# An antibody Fv against Arabidopsis sulfiredoxin

The target is the chloroplastic/mitochondrial sulfiredoxin of Arabidopsis thaliana, and the binder is an antibody Fv.

Target sequence: NGSPPVIGGSSGGVGPMIVELPLEKIRRPLMRTRSNDQNKVKELMDSIRQIGLQVPIDVIEVDGTYYGFSGCHRYEAHQKLGLPTIRCKIRKGTKETLRHHLR

Starting design: VH: EVQLVESGGGLVQPGGSLRLSCAASGFAFSVLWMNWVRQAPGKGLEWVGEIRNKPNSYTTHYAESVKGRFTISRDDSKNSLYLQMNSLKTEDTAVYYCARAVEIRYSPGTYFYFMDPWGQGTTVTVSS VL: DIVMTQTPLSLSVTPGQPASISCKSSQSGNERLQKASLNWVLQKPGQSPQRLIYEVSTRSSGVPDRFSGSGSGTDFTLKISRVEAEDVGVYYCMQGLSLPTFGQGTKLEIK

Computed backbone of the complex, before any changes:
Amino acid sequence: NGSPPVIGGSSGGVGPMIVELPLEKIRRPLMRTRSNDQNKVKELMDSIRQIGLQVPIDVIEVDGTYYGFSGCHRYEAHQKLGLPTIRCKIRKGTKETLRHHLR
Amino acid sequence: EVQLVESGGGLVQPGGSLRLSCAASGFAFSVLWMNWVRQAPGKGLEWVGEIRNKPNSYTTHYAESVKGRFTISRDDSKNSLYLQMNSLKTEDTAVYYCARAVEIRYSPGTYFYFMDPWGQGTTVTVSS
Amino acid sequence: DIVMTQTPLSLSVTPGQPASISCKSSQSGNERLQKASLNWVLQKPGQSPQRLIYEVSTRSSGVPDRFSGSGSGTDFTLKISRVEAEDVGVYYCMQGLSLPTFGQGTKLEIK
Repeated sequence: NGSPPVIGGSSGGVGPMIVELPLEKIRRPLMRTRSNDQNKVKELMDSIRQIGLQVPIDVIEVDGTYYGFSGCHRYEAHQKLGLPTIRCKIRKGTKETLRHHLR
Repeated sequence: EVQLVESGGGLVQPGGSLRLSCAASGFAFSVLWMNWVRQAPGKGLEWVGEIRNKPNSYTTHYAESVKGRFTISRDDSKNSLYLQMNSLKTEDTAVYYCARAVEIRYSPGTYFYFMDPWGQGTTVTVSS
Repeated sequence: DIVMTQTPLSLSVTPGQPASISCKSSQSGNERLQKASLNWVLQKPGQSPQRLIYEVSTRSSGVPDRFSGSGSGTDFTLKISRVEAEDVGVYYCMQGLSLPTFGQGTKLEIK
């Protein structure tokens, strides 16, 4: 559909868009089959503190819900930094897209 | 684990000065904008002012009621926010909260702003 | 400054019954809808304010789904589908489009 959804309504999105999303809005269904490399997380934390996140994490929007299947080191770095939002590259997906990532 | 703790409140006479502090922990303080909000006894919330981060040149903005009398500053190396209050009036009697400001942008023209978390507050009483 | 007007200023509700709080802003416009930073903040007795709902309708983490926010333009509503004793407190709407401003607050009590 159109642009990324306005909060408070369900709507479809369009192709990739760089935005800042609350961490709490991003579902992470594949969270933990293994732990992240803590040295890499620490390096990212230092970089983010000084110059911000350079490479946004990938997020799929399905029926107004945001899903992140990648970017686990960058996401953990934001959690450890206590930051409320993260730069995301959003694209629209479908329930089939979601099923594909969950297999 | 994200915490804001205000301090420095107390009793002061009209015309006096007081400096409030807000200690931040559990997040990268230097990245976020910060607010002061106050609440007079039995009254609602009133925004006092904001201070932005270093990429925004630490720009400050104030409510008209305090402009010229209050100064907001921050020390990112100490994770601390300050409110210098001068020429205090009885109307400045309130609990003062610090709050972390968060901006969300979804697209050009789509902008949201909220405050989270809030501190526990520190009480300022301006009375003779 | 954008003035936020809440109604009612006080509510007394029997547990299990719904509650509805209105918030109207002095500034309207379709462009401002996309830039409206409408929030609901709850201050429980003896506590500091806490974020309840942001972006008009997004519940903060841990907020039960019996709370819902809606609205557009200048008219916004917070609804509680079934009020519980823990919901007592003062509810403020807040906008951050310009300089942040708060509504007067709505005190919710259990009768």

Binder residues carry the prefix HC (heavy chain) or LC (light chain), and unprefixed residues belong to the target. Numbering is sequential along each chain. All structures and binding changes are computational predictions, unconfirmed by measurement.

The site has two neighbouring parts. In one, a helix ends at Leu81 and leads into the loop of Gly82, Leu83 and Pro84. CDR-H1 covers this stretch, joined by HC Arg100 and HC Val102 of CDR-H3. In the other, CDR-H3 runs along the strand from Met17 to Pro22, while LC Arg51 and LC Glu55 form salt bridges with Glu24 and Lys25, respectively.

Each variant is compared with the reference, the best design so far, which is initially the starting design.

## HC p.Val102Thr

With HC p.Val102Thr, predicted binding comes out about equal to that of the reference. Threonine keeps the branched shape of valine and likewise rests against Pro84, so this contact appears to tolerate a hydroxyl. The pose shifts, and HC Tyr106 trades Leu21 for Ile18 and hydrogen bonds to Glu20 and Arg87, without net benefit. Valine stays.

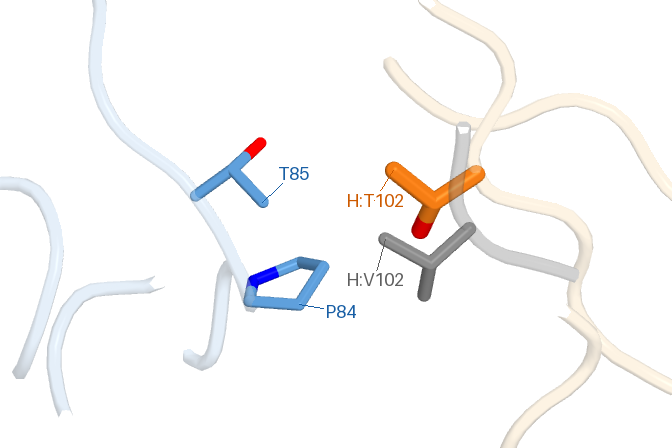
HC p.Val102Thr beside Pro84 and Thr85, with the old side chain gray, the new one orange and target residues blue. Throughout, dashed lines are the polar contacts of just the one model drawn; the description keeps to bonds found in a majority of the models.

## HC p.Arg100Gln

Relative to the reference, HC p.Arg100Gln makes the modelled interaction weaker. Arginine hydrogen-bonds to the Gly82 backbone and lies against Pro84. The shorter, neutral glutamine may be unable to do both, but the variant cannot be placed reliably, so its contacts are unknown. Arginine is retained.

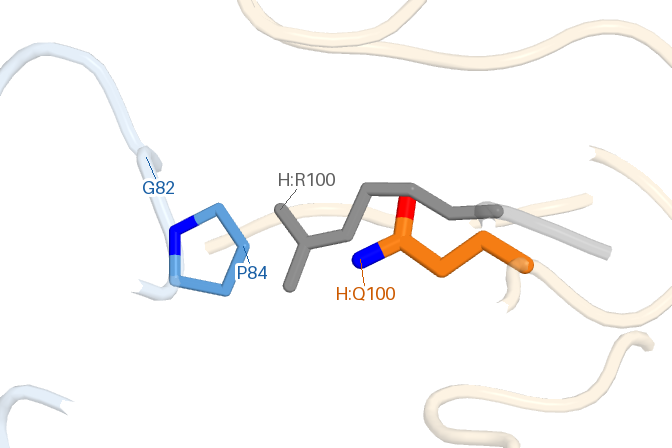
HC p.Arg100Gln with Gly82 and Pro84.

## HC p.Tyr106Ile

It would seem that HC p.Tyr106Ile leaves predicted affinity where it was. This CDR-H3 tyrosine touches Val19 and Leu21 and hydrogen-bonds to Lys25, whereas isoleucine keeps only Val19. In the shifted pose HC Phe114 reaches Pro84, which may offset the losses. The reference is unchanged.

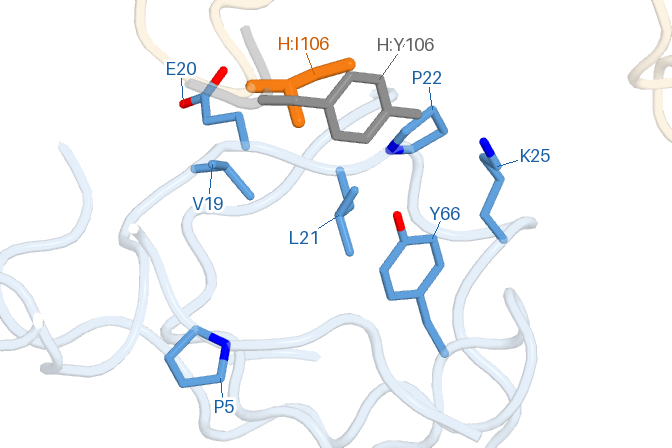
HC p.Tyr106Ile with nearby target residues, including Val19, Leu21 and Lys25.

## HC p.Ile104Tyr

In brief, the prediction for HC p.Ile104Tyr is far better. Isoleucine at this CDR-H3 position meets only Pro22. With a shift in pose, tyrosine spans Glu20, Pro22 and Thr85. Its broad ring and polar tip plausibly suit a strand surface that mixes nonpolar and polar groups. This variant becomes the reference.

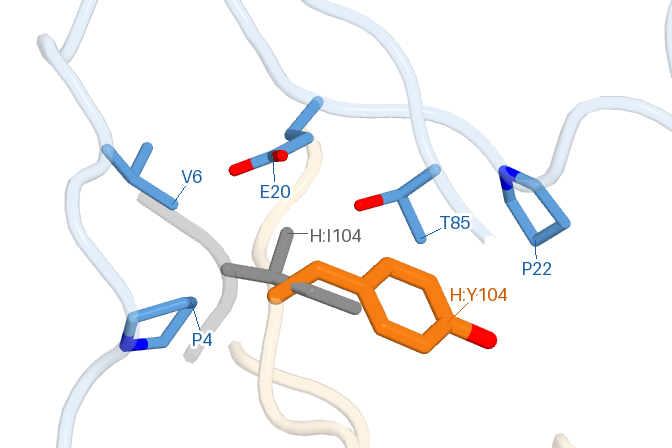
HC p.Ile104Tyr among target residues that include Glu20, Pro22 and Thr85.

## LC p.Ser61Tyr

With LC p.Ser61Tyr, computed binding is about the same as for the reference. This CDR-L2 serine only grazes Glu24, and the much larger tyrosine does no more. The pose shifts and the heavy chain picks up Asn1 and Ser3 at the target's N-terminus, to no evident advantage. Serine stays.

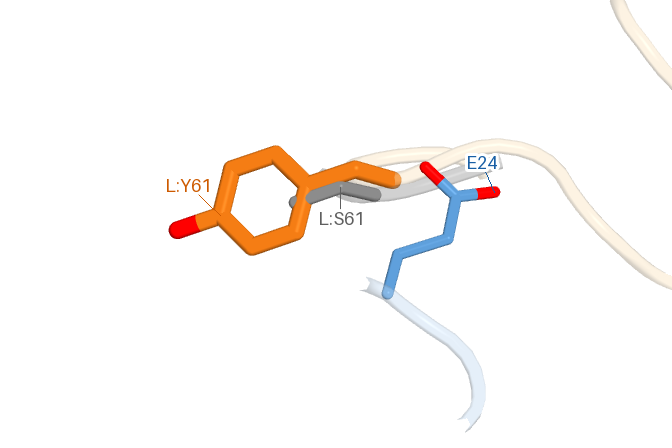
LC p.Ser61Tyr next to Glu24.

## HC p.Val31Leu

Relative to the reference, HC p.Val31Leu strengthens the predicted interaction. Valine in CDR-H1 contacts Leu83; leucine keeps that contact and extends to Arg49 on a neighbouring helix. The extra carbon probably lets the side chain bridge loop and helix. The substitution is carried forward alongside HC Tyr104.

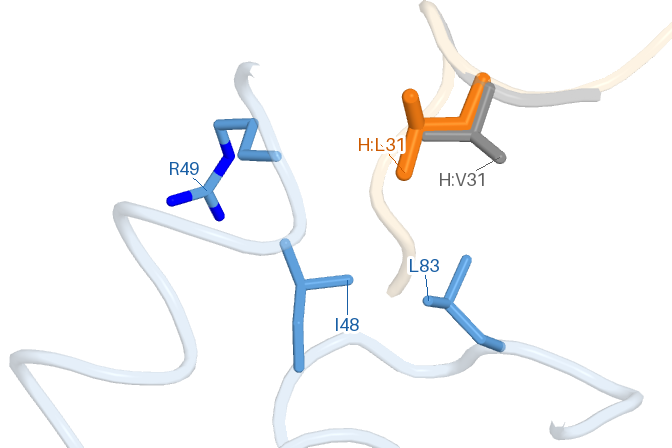
HC p.Val31Leu with Ile48, Arg49 and Leu83.

## HC p.Arg100Thr

HC p.Arg100Thr appears to leave predicted affinity far lower. Threonine makes no lasting contact with the target, giving up both the Gly82 hydrogen bond and the packing against Pro84. Elsewhere, HC Leu31 leaves Arg49, and the backbone hydrogen bond between HC Arg105 and Glu20 disappears. Other heavy-chain residues settle against Leu83 and Pro84, but apparently cannot replace arginine's reach and polar tip. The variant is set aside.

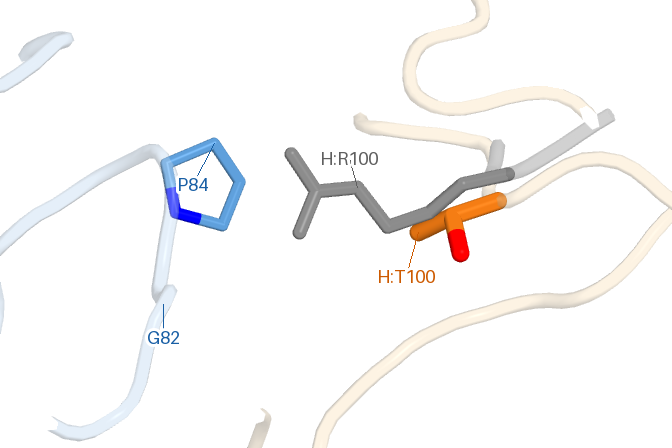
HC p.Arg100Thr shown with Gly82 and Pro84.

## HC p.Tyr104Phe

In a word, the computed outcome of HC p.Tyr104Phe is worse. Phenylalanine still covers Glu20, Pro22 and Thr85, yet HC Ala28 loses its packing with Leu81, HC Leu31 loses Arg49, and HC Arg105 loses its backbone bond to Glu20. New contacts with Asn1 and Gly2 do not make up the difference. The hydroxyl thus seems to matter, although no hydrogen bond of its own explains why. Tyrosine is kept.

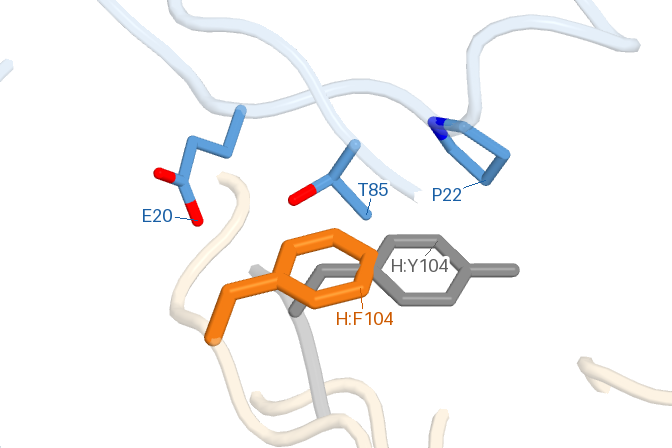
HC p.Tyr104Phe with Glu20, Pro22 and Thr85.

## HC p.Arg100Trp

With HC p.Arg100Trp, modelled binding comes out far weaker than for the reference. No dependable pose emerges, so any explanation is tentative. Tryptophan is large, but its rigid, neutral ring probably cannot follow arginine along Pro84 to the Gly82 backbone. The reference stands.

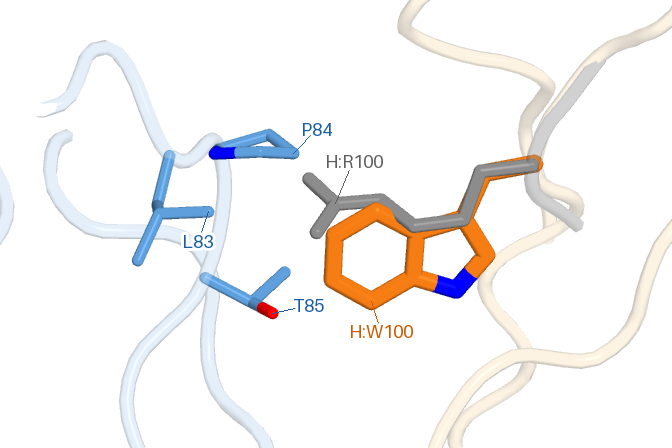
HC p.Arg100Trp near Leu83, Pro84 and Thr85, with the old binder laid onto the new pose.

## HC p.Ala28Tyr

Relative to the reference, HC p.Ala28Tyr weakens the computed interaction. This CDR-H1 alanine sits against Leu81, and their backbones share a hydrogen bond. Tyrosine keeps the bond but moves its packing to Arg49, also hydrogen-bonding to that residue's backbone. Meanwhile HC Leu31 loses Arg49 and Leu83, HC Tyr106 loses Val19, and contacts appear near the target's N-terminus. The ring seems to gain its place at the expense of HC Leu31. Alanine stays.

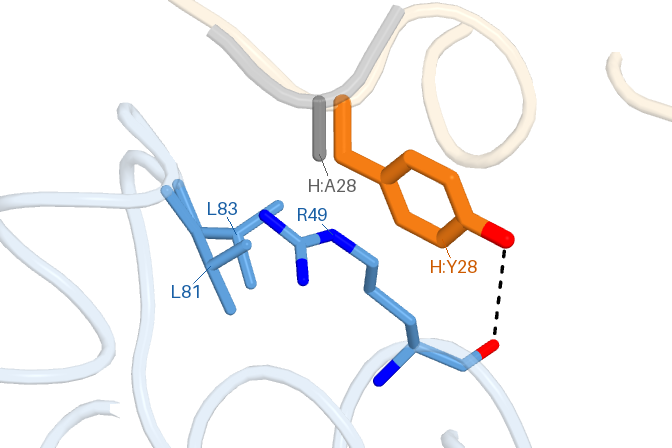
HC p.Ala28Tyr with Arg49, Leu81 and Leu83.

## HC p.Tyr111Ile

It would seem that HC p.Tyr111Ile leaves predicted affinity higher. Neither side chain at this CDR-H3 position touches the target consistently, so the contacts do not explain the gain. An effect on the loop's conformation is possible. The variant becomes the new reference.

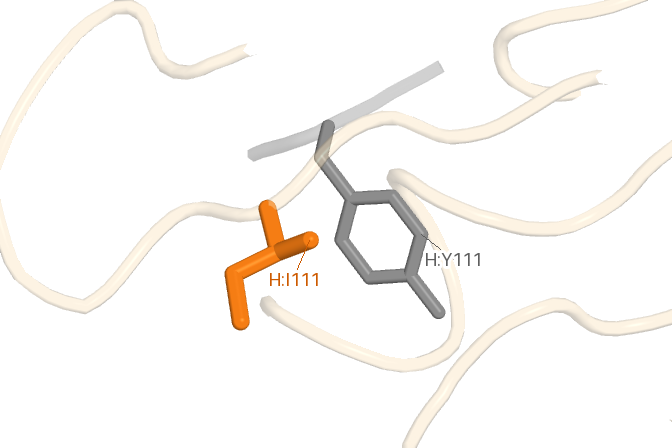
HC p.Tyr111Ile, with no target residue close enough to be drawn.

## HC p.Leu32Met

Summed up in a word, the prediction for HC p.Leu32Met is neutral. Leucine and methionine both reach from CDR-H1 to Pro84, offering nonpolar surface to its ring. The pose shifts and adds heavy-chain contacts with Ser3, Pro4 and Pro5, with no apparent return. Leucine is retained.

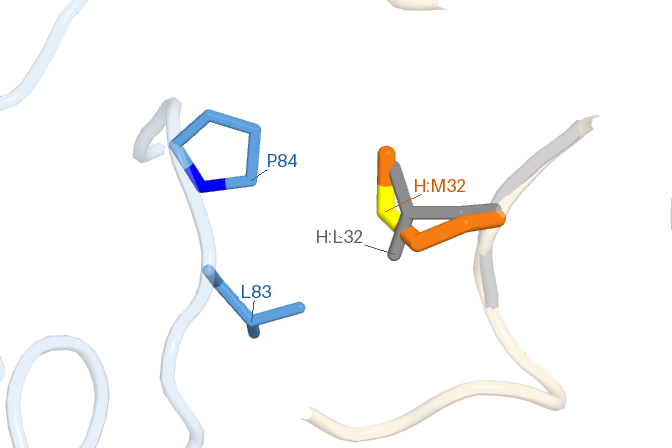
HC p.Leu32Met beside Leu83 and Pro84, with the old binder superimposed on the new pose.

## HC p.Leu32Val

With HC p.Leu32Val, binding is predicted to be weaker than for the reference. Valine loses Pro84 and merely brushes Leu83. Other residues gain contacts with Leu83, Ile48 and Ile7, but these do not compensate. Since methionine is tolerated, valine is probably too short for the position. It is not adopted.

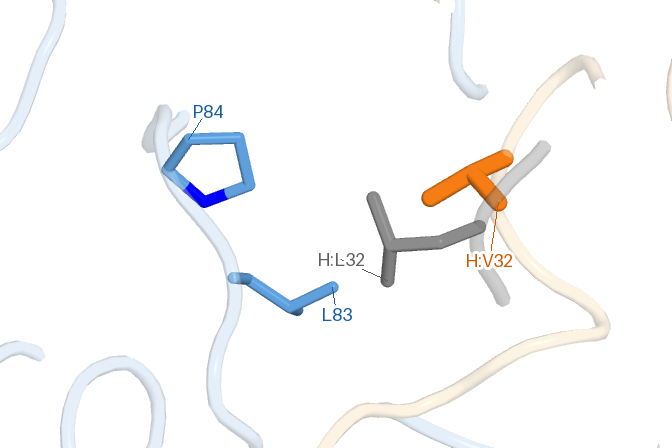
HC p.Leu32Val with Leu83 and Pro84.

## LC p.Glu55Gln

Relative to the reference, LC p.Glu55Gln makes the modelled interaction far weaker. This CDR-L2 glutamate forms a salt bridge with Lys25. Glutamine, similar in size but uncharged, instead meets the Ser3 backbone and Pro4. As the pose shifts, HC Tyr104 exchanges Pro22 and Thr85 for Arg87, and HC Arg105 loses its backbone bond to Glu20. The charge pair therefore seems to help hold CDR-H3 in register as well. Glutamate stays.

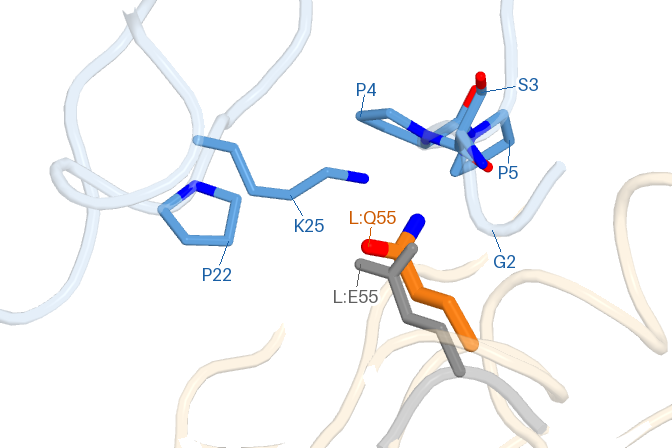
LC p.Glu55Gln with target residues including Ser3, Pro4, Pro22 and Lys25.

## HC p.Arg100Ile

HC p.Arg100Ile would seem to leave computed affinity far lower. Isoleucine has no side-chain donor for the Gly82 backbone and, although hydrophobic, does not hold Pro84 either. CDR-H1 gains contacts with Leu83 and Ile48 without rescuing the variant. As with threonine, a short, branched side chain probably falls short of the loop. Arginine remains.

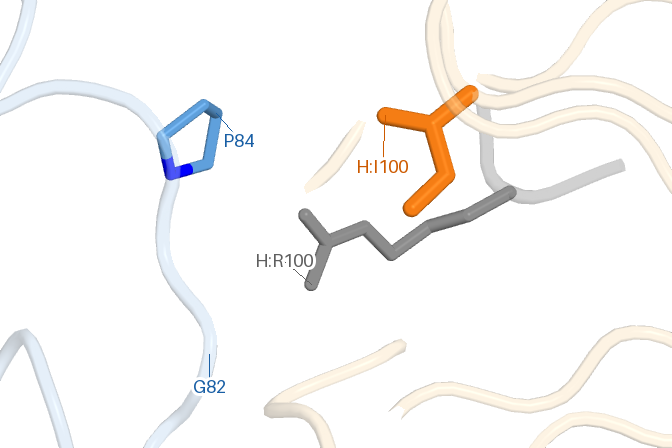
HC p.Arg100Ile together with Gly82 and Pro84.

## HC p.Leu31Gln

In a word, HC p.Leu31Gln is predicted to be neutral. Glutamine keeps Leu83 and replaces the Arg49 packing with a hydrogen bond to the Ile48 backbone. It and other heavy-chain residues also engage Asn1, while HC Ala28 loses its packing with Leu81. Both leucine and glutamine reach the helix, which suggests that length matters more here than polarity. Leucine is kept.

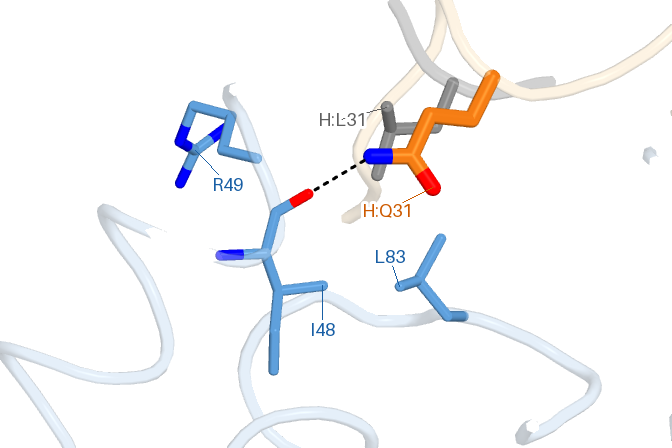
HC p.Leu31Gln with Ile48, Arg49 and Leu83.

## The resulting design

The best design combines HC p.Val31Leu, HC p.Ile104Tyr and HC p.Tyr111Ile. Its predicted binding is far better than that of the starting design, and its interface is modelled with moderate confidence.

Final design: VH: EVQLVESGGGLVQPGGSLRLSCAASGFAFSLLWMNWVRQAPGKGLEWVGEIRNKPNSYTTHYAESVKGRFTISRDDSKNSLYLQMNSLKTEDTAVYYCARAVEYRYSPGTIFYFMDPWGQGTTVTVSS VL: DIVMTQTPLSLSVTPGQPASISCKSSQSGNERLQKASLNWVLQKPGQSPQRLIYEVSTRSSGVPDRFSGSGSGTDFTLKISRVEAEDVGVYYCMQGLSLPTFGQGTKLEIK

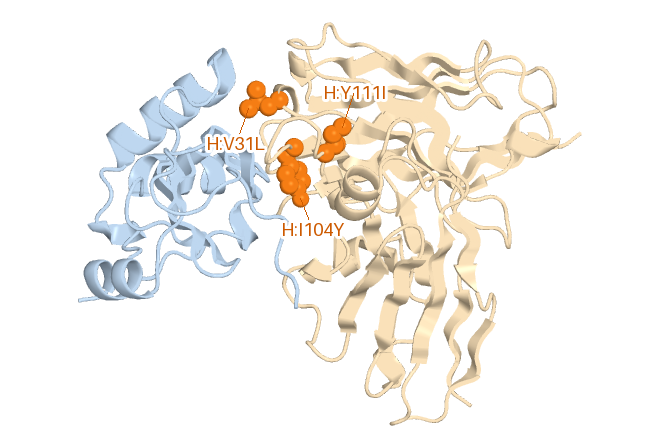
The whole final complex, with the target pale blue, the binder pale orange and the side chains that differ from the start as orange spheres.

## What the target asks of a binder

The predictions favor two charged anchors: arginine at HC 100, reaching the Gly82 backbone and Pro84, and glutamate at LC 55, paired with Lys25. They also favor tyrosine at HC 104, hydroxyl included, across Glu20, Pro22 and Thr85. Backbone hydrogen bonds to Leu81 and Glu20 and the salt bridge from LC Arg51 to Glu24 persist in the best design, although no variant isolates their contributions.

In CDR-H1, fit appears to depend on size. The models prefer a small residue at HC 28, one long enough to span Leu83 and the adjacent helix at HC 31, and leucine or methionine against Pro84 at HC 32. Isoleucine is preferred to tyrosine at HC 111 for reasons the contacts do not reveal. HC 102, HC 106 and LC 61 each tolerate the one alternative tried.

The predictions argue against replacing HC Arg100, neutralizing LC Glu55, shortening HC Leu32 or placing a bulky ring at HC 28. They give no reason to pursue the target's N-terminal segment, since added contacts there accompany only variants with unchanged or weaker predicted binding.